The starting design is a 77-residue minibinder that lays its first strand alongside a strand of the target, the LpdD-like chaperone-like domain-containing protein of Brockia lithotrophica. Every structure and binding outcome here comes from computation, with no experimental measurement behind it.

Target sequence: MSAEGMGMPLRFSCGDGPYRVEALLVHAGEDVVIVVGGGTRPHVGALGIFVPEEPESSGKPFVRKGHREDEVVRRILRAVESRVRGAAVVTAGIHIDAATPGEIRRLLAHVDCLAEDIARYLERNLRAADNRKGR

Starting binder: MFKIKPIDILPKGDGSINIQVKASKGKRYAIIPVKVKDGKVFVGEENIKRKGVTEKELEKLIDEASEFALEVAKELQ

Folding the sequences together gives this model.
């Protein structure tokens, strides 16, 4: 009945239509893995990681040749890094054909909305875990 | 009896959690949308999908899904 092991992924979304973005978040103990997708075809264009012992780790995402999702990864990592005890891994893959600058700005606004929702969840989750542990 | 599991869990920015709860027994099932906010349960009864489940069974499954969703929410936040 209860979620044992790694549990069910949690789903977040912001925006609608072609500018809708989604994330799946999986808890792996104290660590989190976040997969961000959007546009017409979810994929992996960039990957980043925050680890507590190397705080600068989140500033240098890996970006696949021909992809530009590193800014998406940075935005998500920056929003979550203070709200996890362990590592946070983020992948992002968002595809929009021939996007204009206005469409890119709109997409990034939805990414910020997504990042905020994830961060608020993680803050609540961290507080709940502290209460069970520390009393 | 019926197996209860979540098939979608969506935390929201306001602190609520929307959970799609699936109850199944063989090929018979109900998918019961449940929102949990501040320890309270709100069942989207007009959005329940079901196959082979009687009204009596559904009433009991709604109660079970509500209890299940509360436990899921407590473990998450």
């Amino acid at each position: 009945m209860s979620a044992e092991g790694m549990g069910m992924p949690l789903r977040f979304s912001c925006g609608d239509g072609p500018y809708r973005v989604e994330a799946l978040l999986v808890h792996a103990g104290e660590d989190v893995v976040i997969v961000v997708g959007g546009g017409t075809r979810p994929h992996v264009g960039a990957l980043g990681i925050f680890v507590p012992e190397e705080p600068e780790s989140s500033g240098k995402p890996f970006v696949r040749k021909g992809h530009r999702e590193d800014e998406v990864v940075r935005r998500i990592l920056r929003a979550v890094e203070s709200r996890v005890r362990g590592a946070a891994v983020v992948t992002a893959g968002i595809h929009i054909d021939a996007a204009t600058p206005g469409e890119i700005r709109r997409l990034l606004a939805h990414v910020d909305c997504l990042a905020e929702d994830i961060a608020r969840y993680l803050e609540r989750n961290l507080r709940a875990a502290d209460n069970r542990k520390g009393r | 009896m019926f197996k209860i599991k979540p098939i979608d869990i969506l935390p929201k920015g306001d602190g609520s959690i929307n959970i799609q709860v699936k109850a199944s027994k063989g090929k018979r099932y109900a998918i019961i949308p449940v929102k949990v906010k501040d320890g309270k349960v709100f069942v989207g009864e007009e959005n329940i999908k079901r196959k082979g489940v009687t009204e009596k069974e559904l009433e009991k499954l709604i109660d079970e899904a509500s209890e299940f969703a509360l436990e899921v929410a407590k473990e998450l936040q």

Along the paired strands, binder I9 makes a backbone hydrogen bond with target R11, whose side chain meets binder D8 and L10. Binder P6, I9 and P11 cover a nonpolar patch formed by target M8, L10, F12 and Y121. At the binder's C-terminus, L76 also touches this patch, and it and Q77 hydrogen-bond to a target helix at N125 and R124, respectively. Note that both chains have an L10.

Each step makes one swap in the binder, starting from the best design so far, which we call the reference.

## Step 1: V72Y

V72, in the binder's helix, has no steady contact with the target. The predicted effect of V72Y on binding is favorable, and the variant becomes the reference. The tyrosine only grazes target M8, while binder P6 loses its packing against M8 and binder L76 leaves target L10. These contacts do not explain the gain.

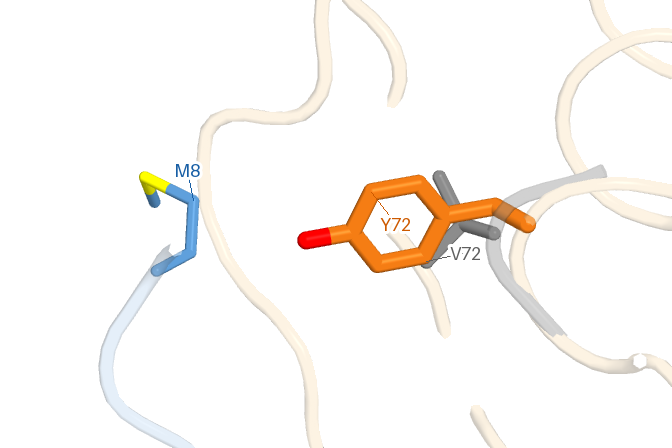
V72Y beside target M8, with the old side chain in gray, the new one in orange and the target's residues in blue. These views use one predicted model apiece and draw its polar contacts as dashes; the discussion ignores those that don't recur across predictions.

## Step 2: I9T

Binder I9, in the first strand, rests against target M8 and L10 and pairs with the backbone of R11. Here I9T lowers predicted binding, so isoleucine stays. Threonine keeps the backbone bond and the contact with target L10 but loses M8. Its hydroxyl probably suits this greasy patch poorly.

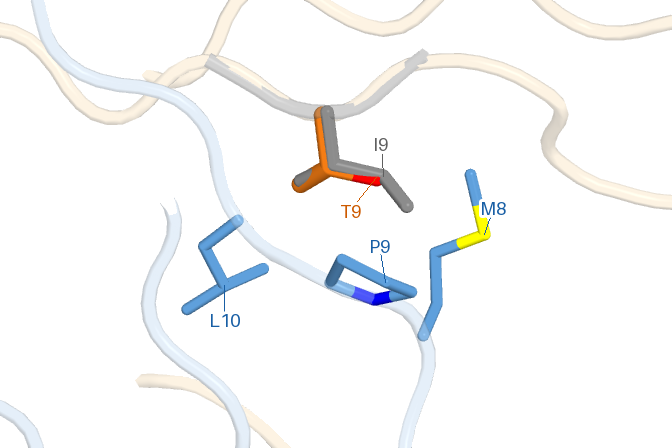
I9T with target M8, P9 and L10.

## Step 3: D8A

Next door, binder D8 forms a salt bridge with target R11. Introduced into the reference, D8A produces a large loss in modelled binding and is dropped. The binder can no longer be placed reliably on the target. Alanine has no charge to offer the arginine, which suggests that the salt bridge helps anchor the strand.

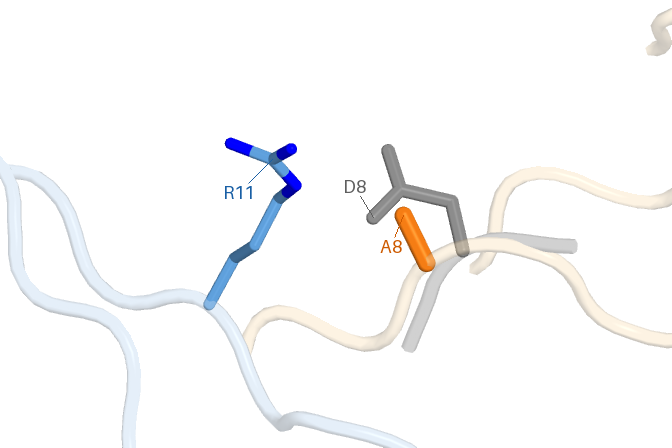
D8A with target R11.

## Step 4: E75K

Near the end of the binder's helix, E75 lies against target M1, and its backbone hydrogen-bonds to target R132. The E75K variant is expected to bind about as well as the reference, which is retained. Lysine only brushes target N125 and R132. Since a charge reversal is tolerated, the glutamate's contacts seem to contribute little.

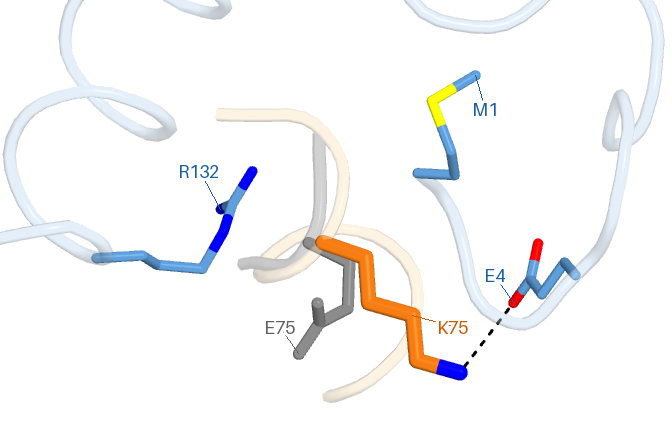
E75K with target M1, E4 and R132.

## Step 5: L10Q

The binder's own L10, in the first strand, leans on target R11. The L10Q change helps predicted binding and is carried forward. Glutamine still lies against R11, and binder L76 regains its contact with target L10. A polar amide may be a better neighbor for arginine than leucine is, although no new hydrogen bond appears.

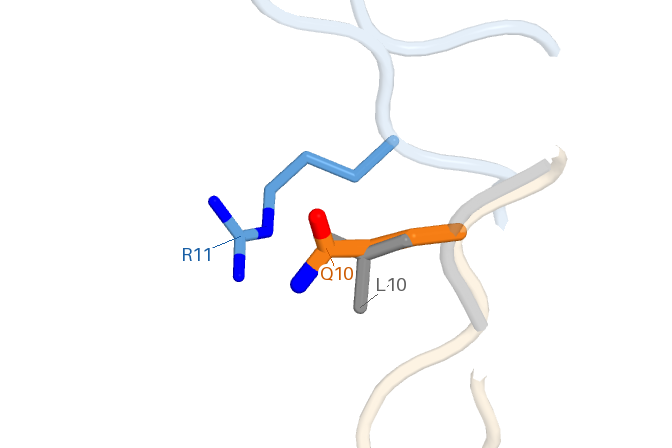
Binder swap L10Q with target R11.

## Step 6: K56E

K56 sits in the binder's helix, without any lasting target contact. Relative to the reference, K56E leaves the modelled association essentially unaltered and is not kept. Glutamate does not reach the target either, which probably accounts for the result. Elsewhere, binder Y72 picks up target M1 and binder L76 slips off target L10.

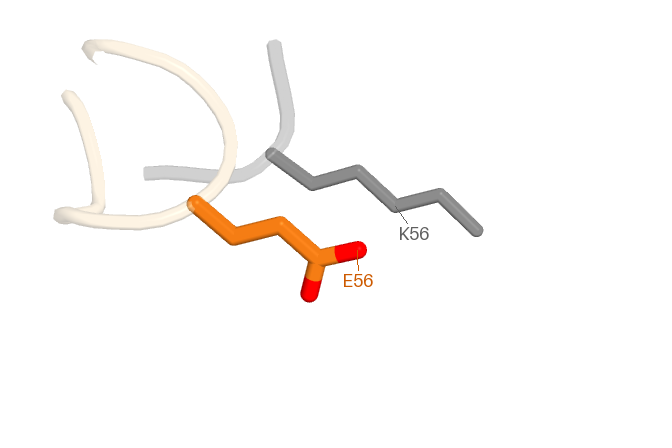
K56E, with no target residue near enough to draw.

## Step 7: P11S

Binder P11, in the first strand, nestles among target L10, F12 and Y121. The computed effect of P11S on binding is strongly unfavorable, and the swap is discarded. The binder adopts a different pose, in which serine makes backbone hydrogen bonds with target S13 and G15 and a further bond to D117. These apparently cannot replace a nonpolar side chain seated in the hydrophobic patch.

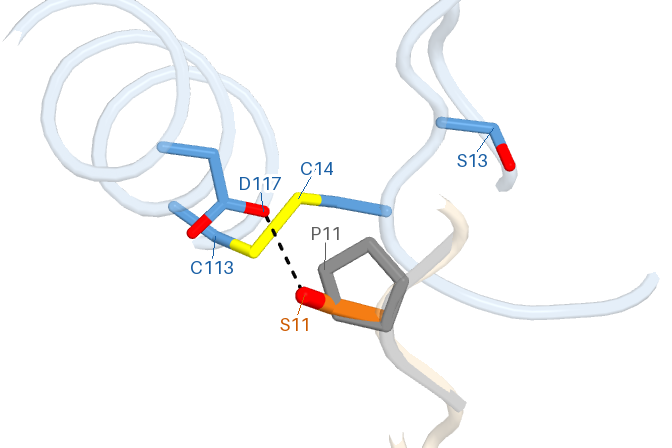
P11S, with the old binder laid onto the new pose, near target S13, C14, C113 and D117.

## Step 8: G15E

G15, in the binder's second strand, makes only glancing contact with target R124. Here G15E reduces predicted binding, so glycine stays. Glutamate settles against R124, but binder K12 loses its backbone hydrogen bond to that arginine, and binder L76 loses target L10. The added bulk may disturb the local arrangement, and the opposite charges form no salt bridge to compensate.

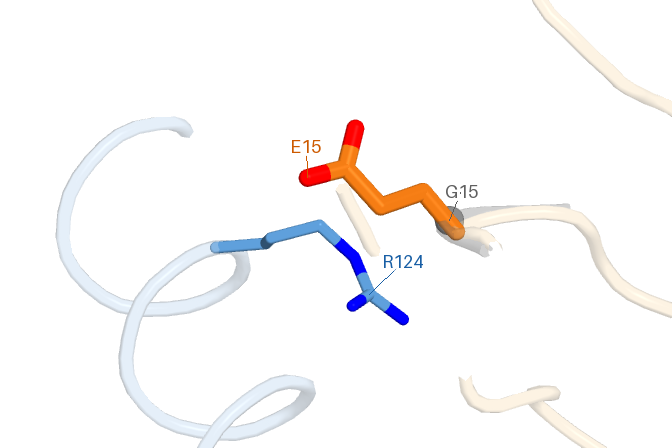
G15E with target R124.

## Step 9: L76V

At the end of the binder's helix, L76 presses against target L10, and its backbone bonds to target N125. Placed in the reference, L76V produces a steep loss in computed binding and is rejected. Valine keeps both contacts and adds a backbone hydrogen bond to target Y121, but binder Q77 loses both its hydrogen bond and its packing with target R124. The shorter, beta-branched side chain probably reseats the C-terminus at its neighbor's expense.

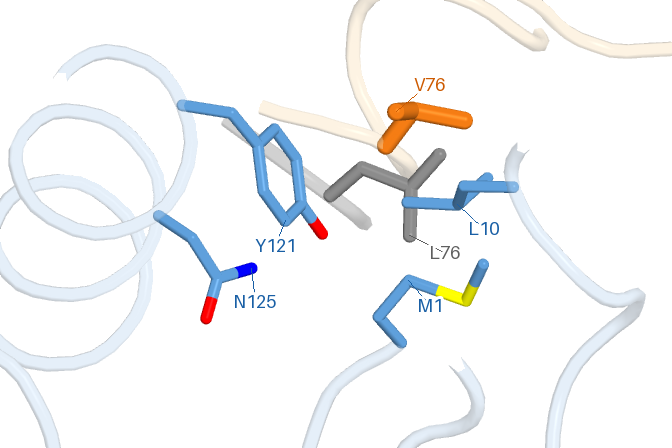
L76V with target M1, L10, Y121 and N125.

## Step 10: K74D

K74, in the binder's helix, hydrogen-bonds through its backbone to target R132. The K74D variant is predicted to bind roughly as well as the reference and is not adopted. Aspartate just skims R132, and binder L76 loses its contact with target L10. The side-chain charge here appears to matter little.

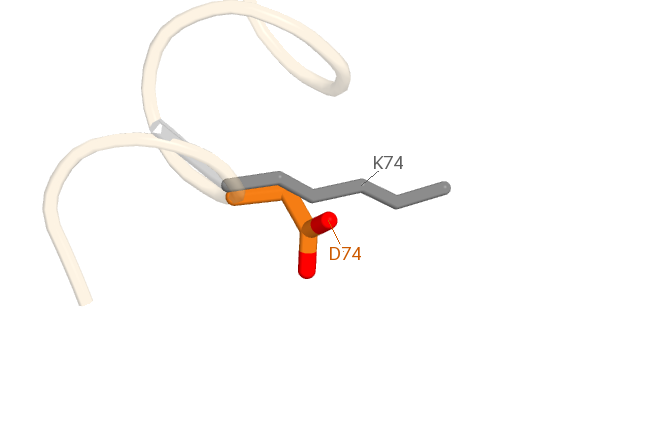
K74D, with no target residue close enough to show.

## Step 11: G13N

G13 lies in a binder loop, lightly touching target D117, R120 and R124. The G13N change is neutral for modelled binding, and the reference stands. Asparagine has the same faint contacts, so there seems to be room for a side chain, though this one finds no firm partner.

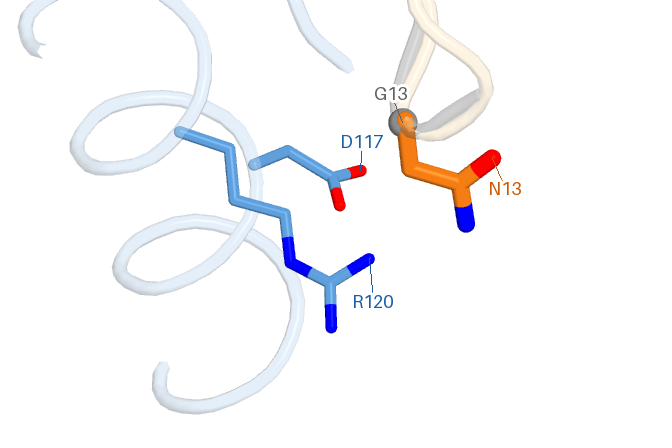
G13N with target D117 and R120.

## Step 12: I9Q

We return to binder I9, which covers target M8 and L10 and pairs with R11. Relative to the reference, I9Q greatly weakens the predicted association and is dropped. Glutamine keeps those contacts, adds packing with target P9 and hydrogen-bonds to the backbones of M8 and P9. At the C-terminus, binder L76 loses its bond to target N125, while Q77 trades packing against target R124 for a backbone bond to R132. As with threonine, a polar group in a nonpolar site is the likely cost.

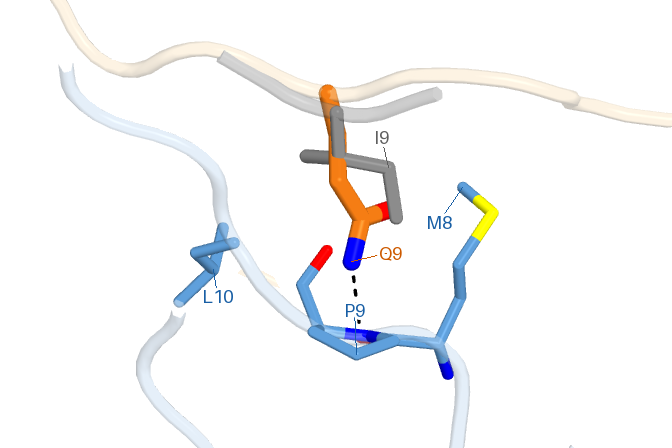
I9Q with target M8, P9 and L10.

## Step 13: K74V

Binder K74 still meets the target through its backbone bond to R132. The predicted effect of K74V on binding is negligible, so lysine stays. Valine sits at the fringe of target A128 and R132, and binder E75 gains a salt bridge with R132. With positive, negative and nonpolar residues faring alike, this position looks peripheral.

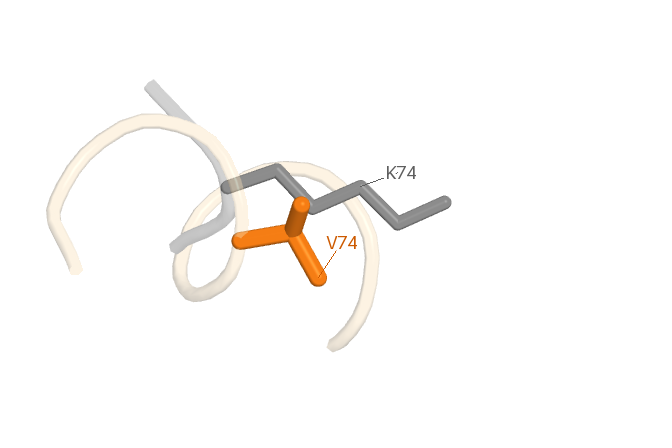
K74V, with no target residue within drawing range.

## Step 14: P11V

Binder P11 contacts target L10, F12 and Y121, and as a proline it has no backbone NH. Here P11V raises predicted binding and joins the reference. Valine keeps all three contacts and adds a backbone hydrogen bond with target R11, although binder K12 loses its bond to target R124. The likely benefit is that valine extends the strand pairing while remaining compact and nonpolar, a combination serine lacks.

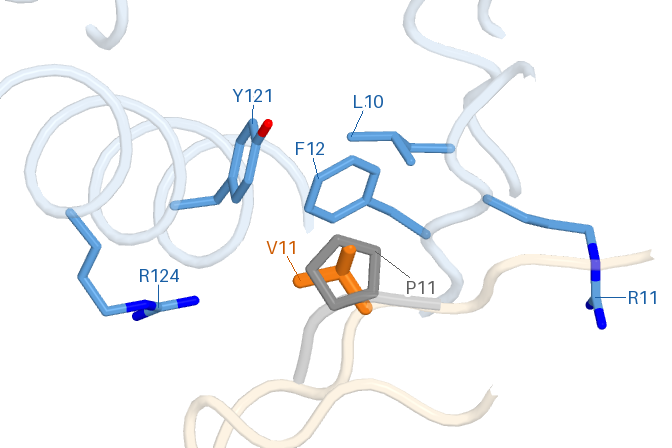
P11V with target L10, R11, F12, Y121 and R124.

## Step 15: Q77Y

The binder's terminal residue, Q77, lies along target R124 and hydrogen-bonds to it. Introduced into the reference, Q77Y produces a loss in modelled binding, so glutamine stays. Tyrosine rests against target Y121 and R124 but lacks the hydrogen bond. That polar interaction may be worth more than the added aromatic contact.

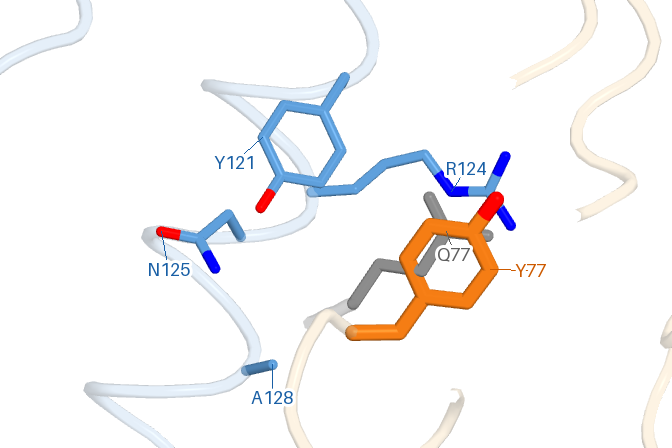
Q77Y with target Y121, R124, N125 and A128.

## Step 16: E75Q

In the current reference, E75 of the binder's helix makes both a backbone hydrogen bond and a salt bridge with target R132. The E75Q variant is expected to bind about equally well and is not carried forward. Glutamine keeps the backbone bond, gives up the salt bridge and bonds to the backbone of target M1. Together with E75K, this suggests that the negative charge is dispensable.

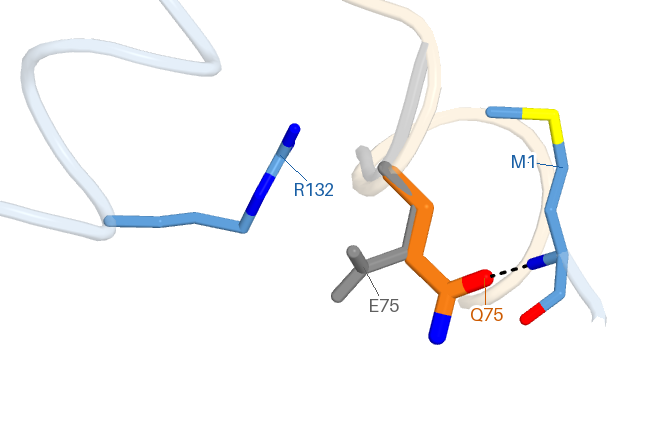
E75Q with target M1 and R132.

## Step 17: V11F

Binder V11 fits against target L10, F12 and Y121 and pairs with the backbone of R11. The V11F change badly hurts predicted binding, and valine stays. Phenylalanine keeps these contacts, but the pose shifts. Binder F11 and G13 bond to the backbone of target S13, the Q77 backbone bonds to target R124, and binder K12 approaches the like-charged target R20. Meanwhile, binder E75 loses its backbone bond to target R132, and L76 loses target L10 and N125. The ring is probably too large for the original seating.

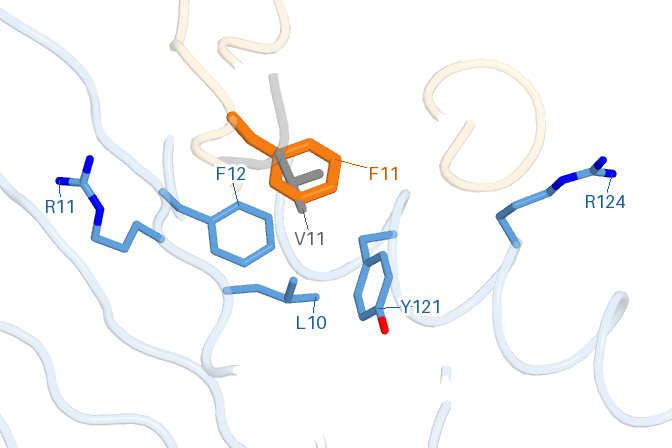
V11F with target L10, R11, F12, Y121 and R124.

## Step 18: I9V

Binder I9 continues to span target M8 and L10 while pairing with R11. Relative to the reference, I9V makes no real difference to the computed association, and isoleucine is retained. Valine preserves all of these contacts. It is about the size of threonine, so the loss with I9T more likely reflects polarity than reduced size.

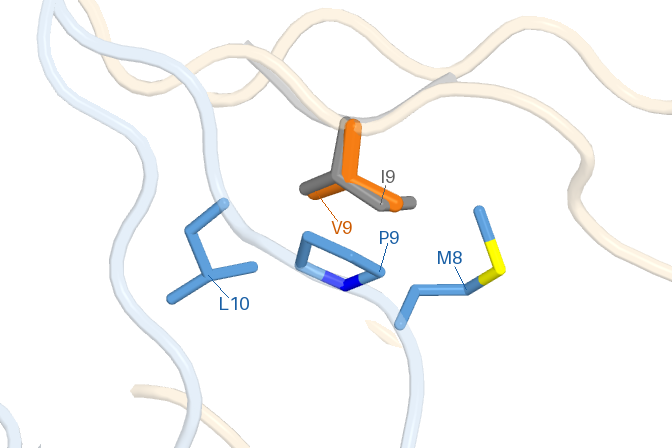
I9V with target M8, P9 and L10.

## Step 19: D8Q

In the first strand, binder D8 holds its salt bridge with target R11. The predicted effect of D8Q on binding is unfavorable, so aspartate stays. Glutamine lies against R11 without pairing charges. That remaining contact may be why the loss is milder than with alanine, though the two swaps start from different references.

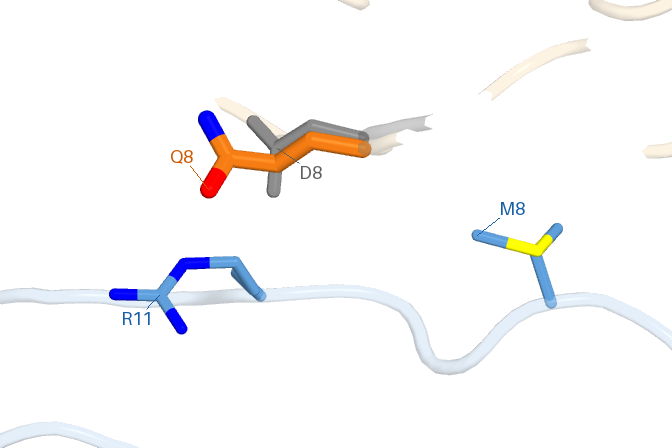
D8Q with target M8 and R11.

## The resulting design and its lessons

The best design overall carries V72Y/L10Q/P11V. It is predicted to bind far better than the starting design, and its interface is modelled with confidence.

Final binder: MFKIKPIDIQVKGDGSINIQVKASKGKRYAIIPVKVKDGKVFVGEENIKRKGVTEKELEKLIDEASEFALEYAKELQ

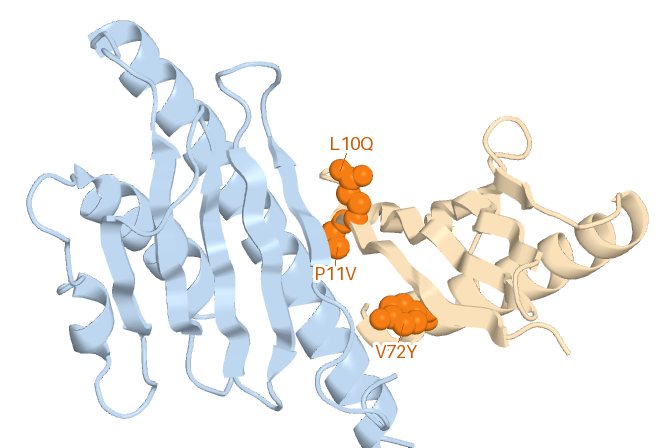
The whole final complex, with the target in pale blue, the binder in pale orange and the side chains that differ from the start as orange spheres.

The predictions favor a binder whose positions 8 to 11 pair with the target's strand and match its alternating chemistry. Facing target R11, they favor a negatively charged aspartate at 8 and glutamine over leucine at 10. Facing the hydrophobic patch, they favor compact nonpolar residues: isoleucine or valine at 9, and valine, with its available backbone NH, at 11.

The binder's C-terminus supplies a second anchor, with leucine preferred at 76 against target L10 and a hydrogen-bonding glutamine at 77 against target R124. Tyrosine is favored over valine at 72 for reasons that remain unclear, while binder positions 13, 56, 74 and 75 tolerate the swaps tried.

The changes to avoid, by these predictions, are removing the charge at 8, placing polar side chains at 9 or 11, putting a bulky ring at 11 or 77, shortening 76 to valine and replacing the glycine at 15 with glutamate. Several of these add hydrogen bonds yet lower predicted binding, so this target appears to reward matched chemistry that keeps both anchors seated.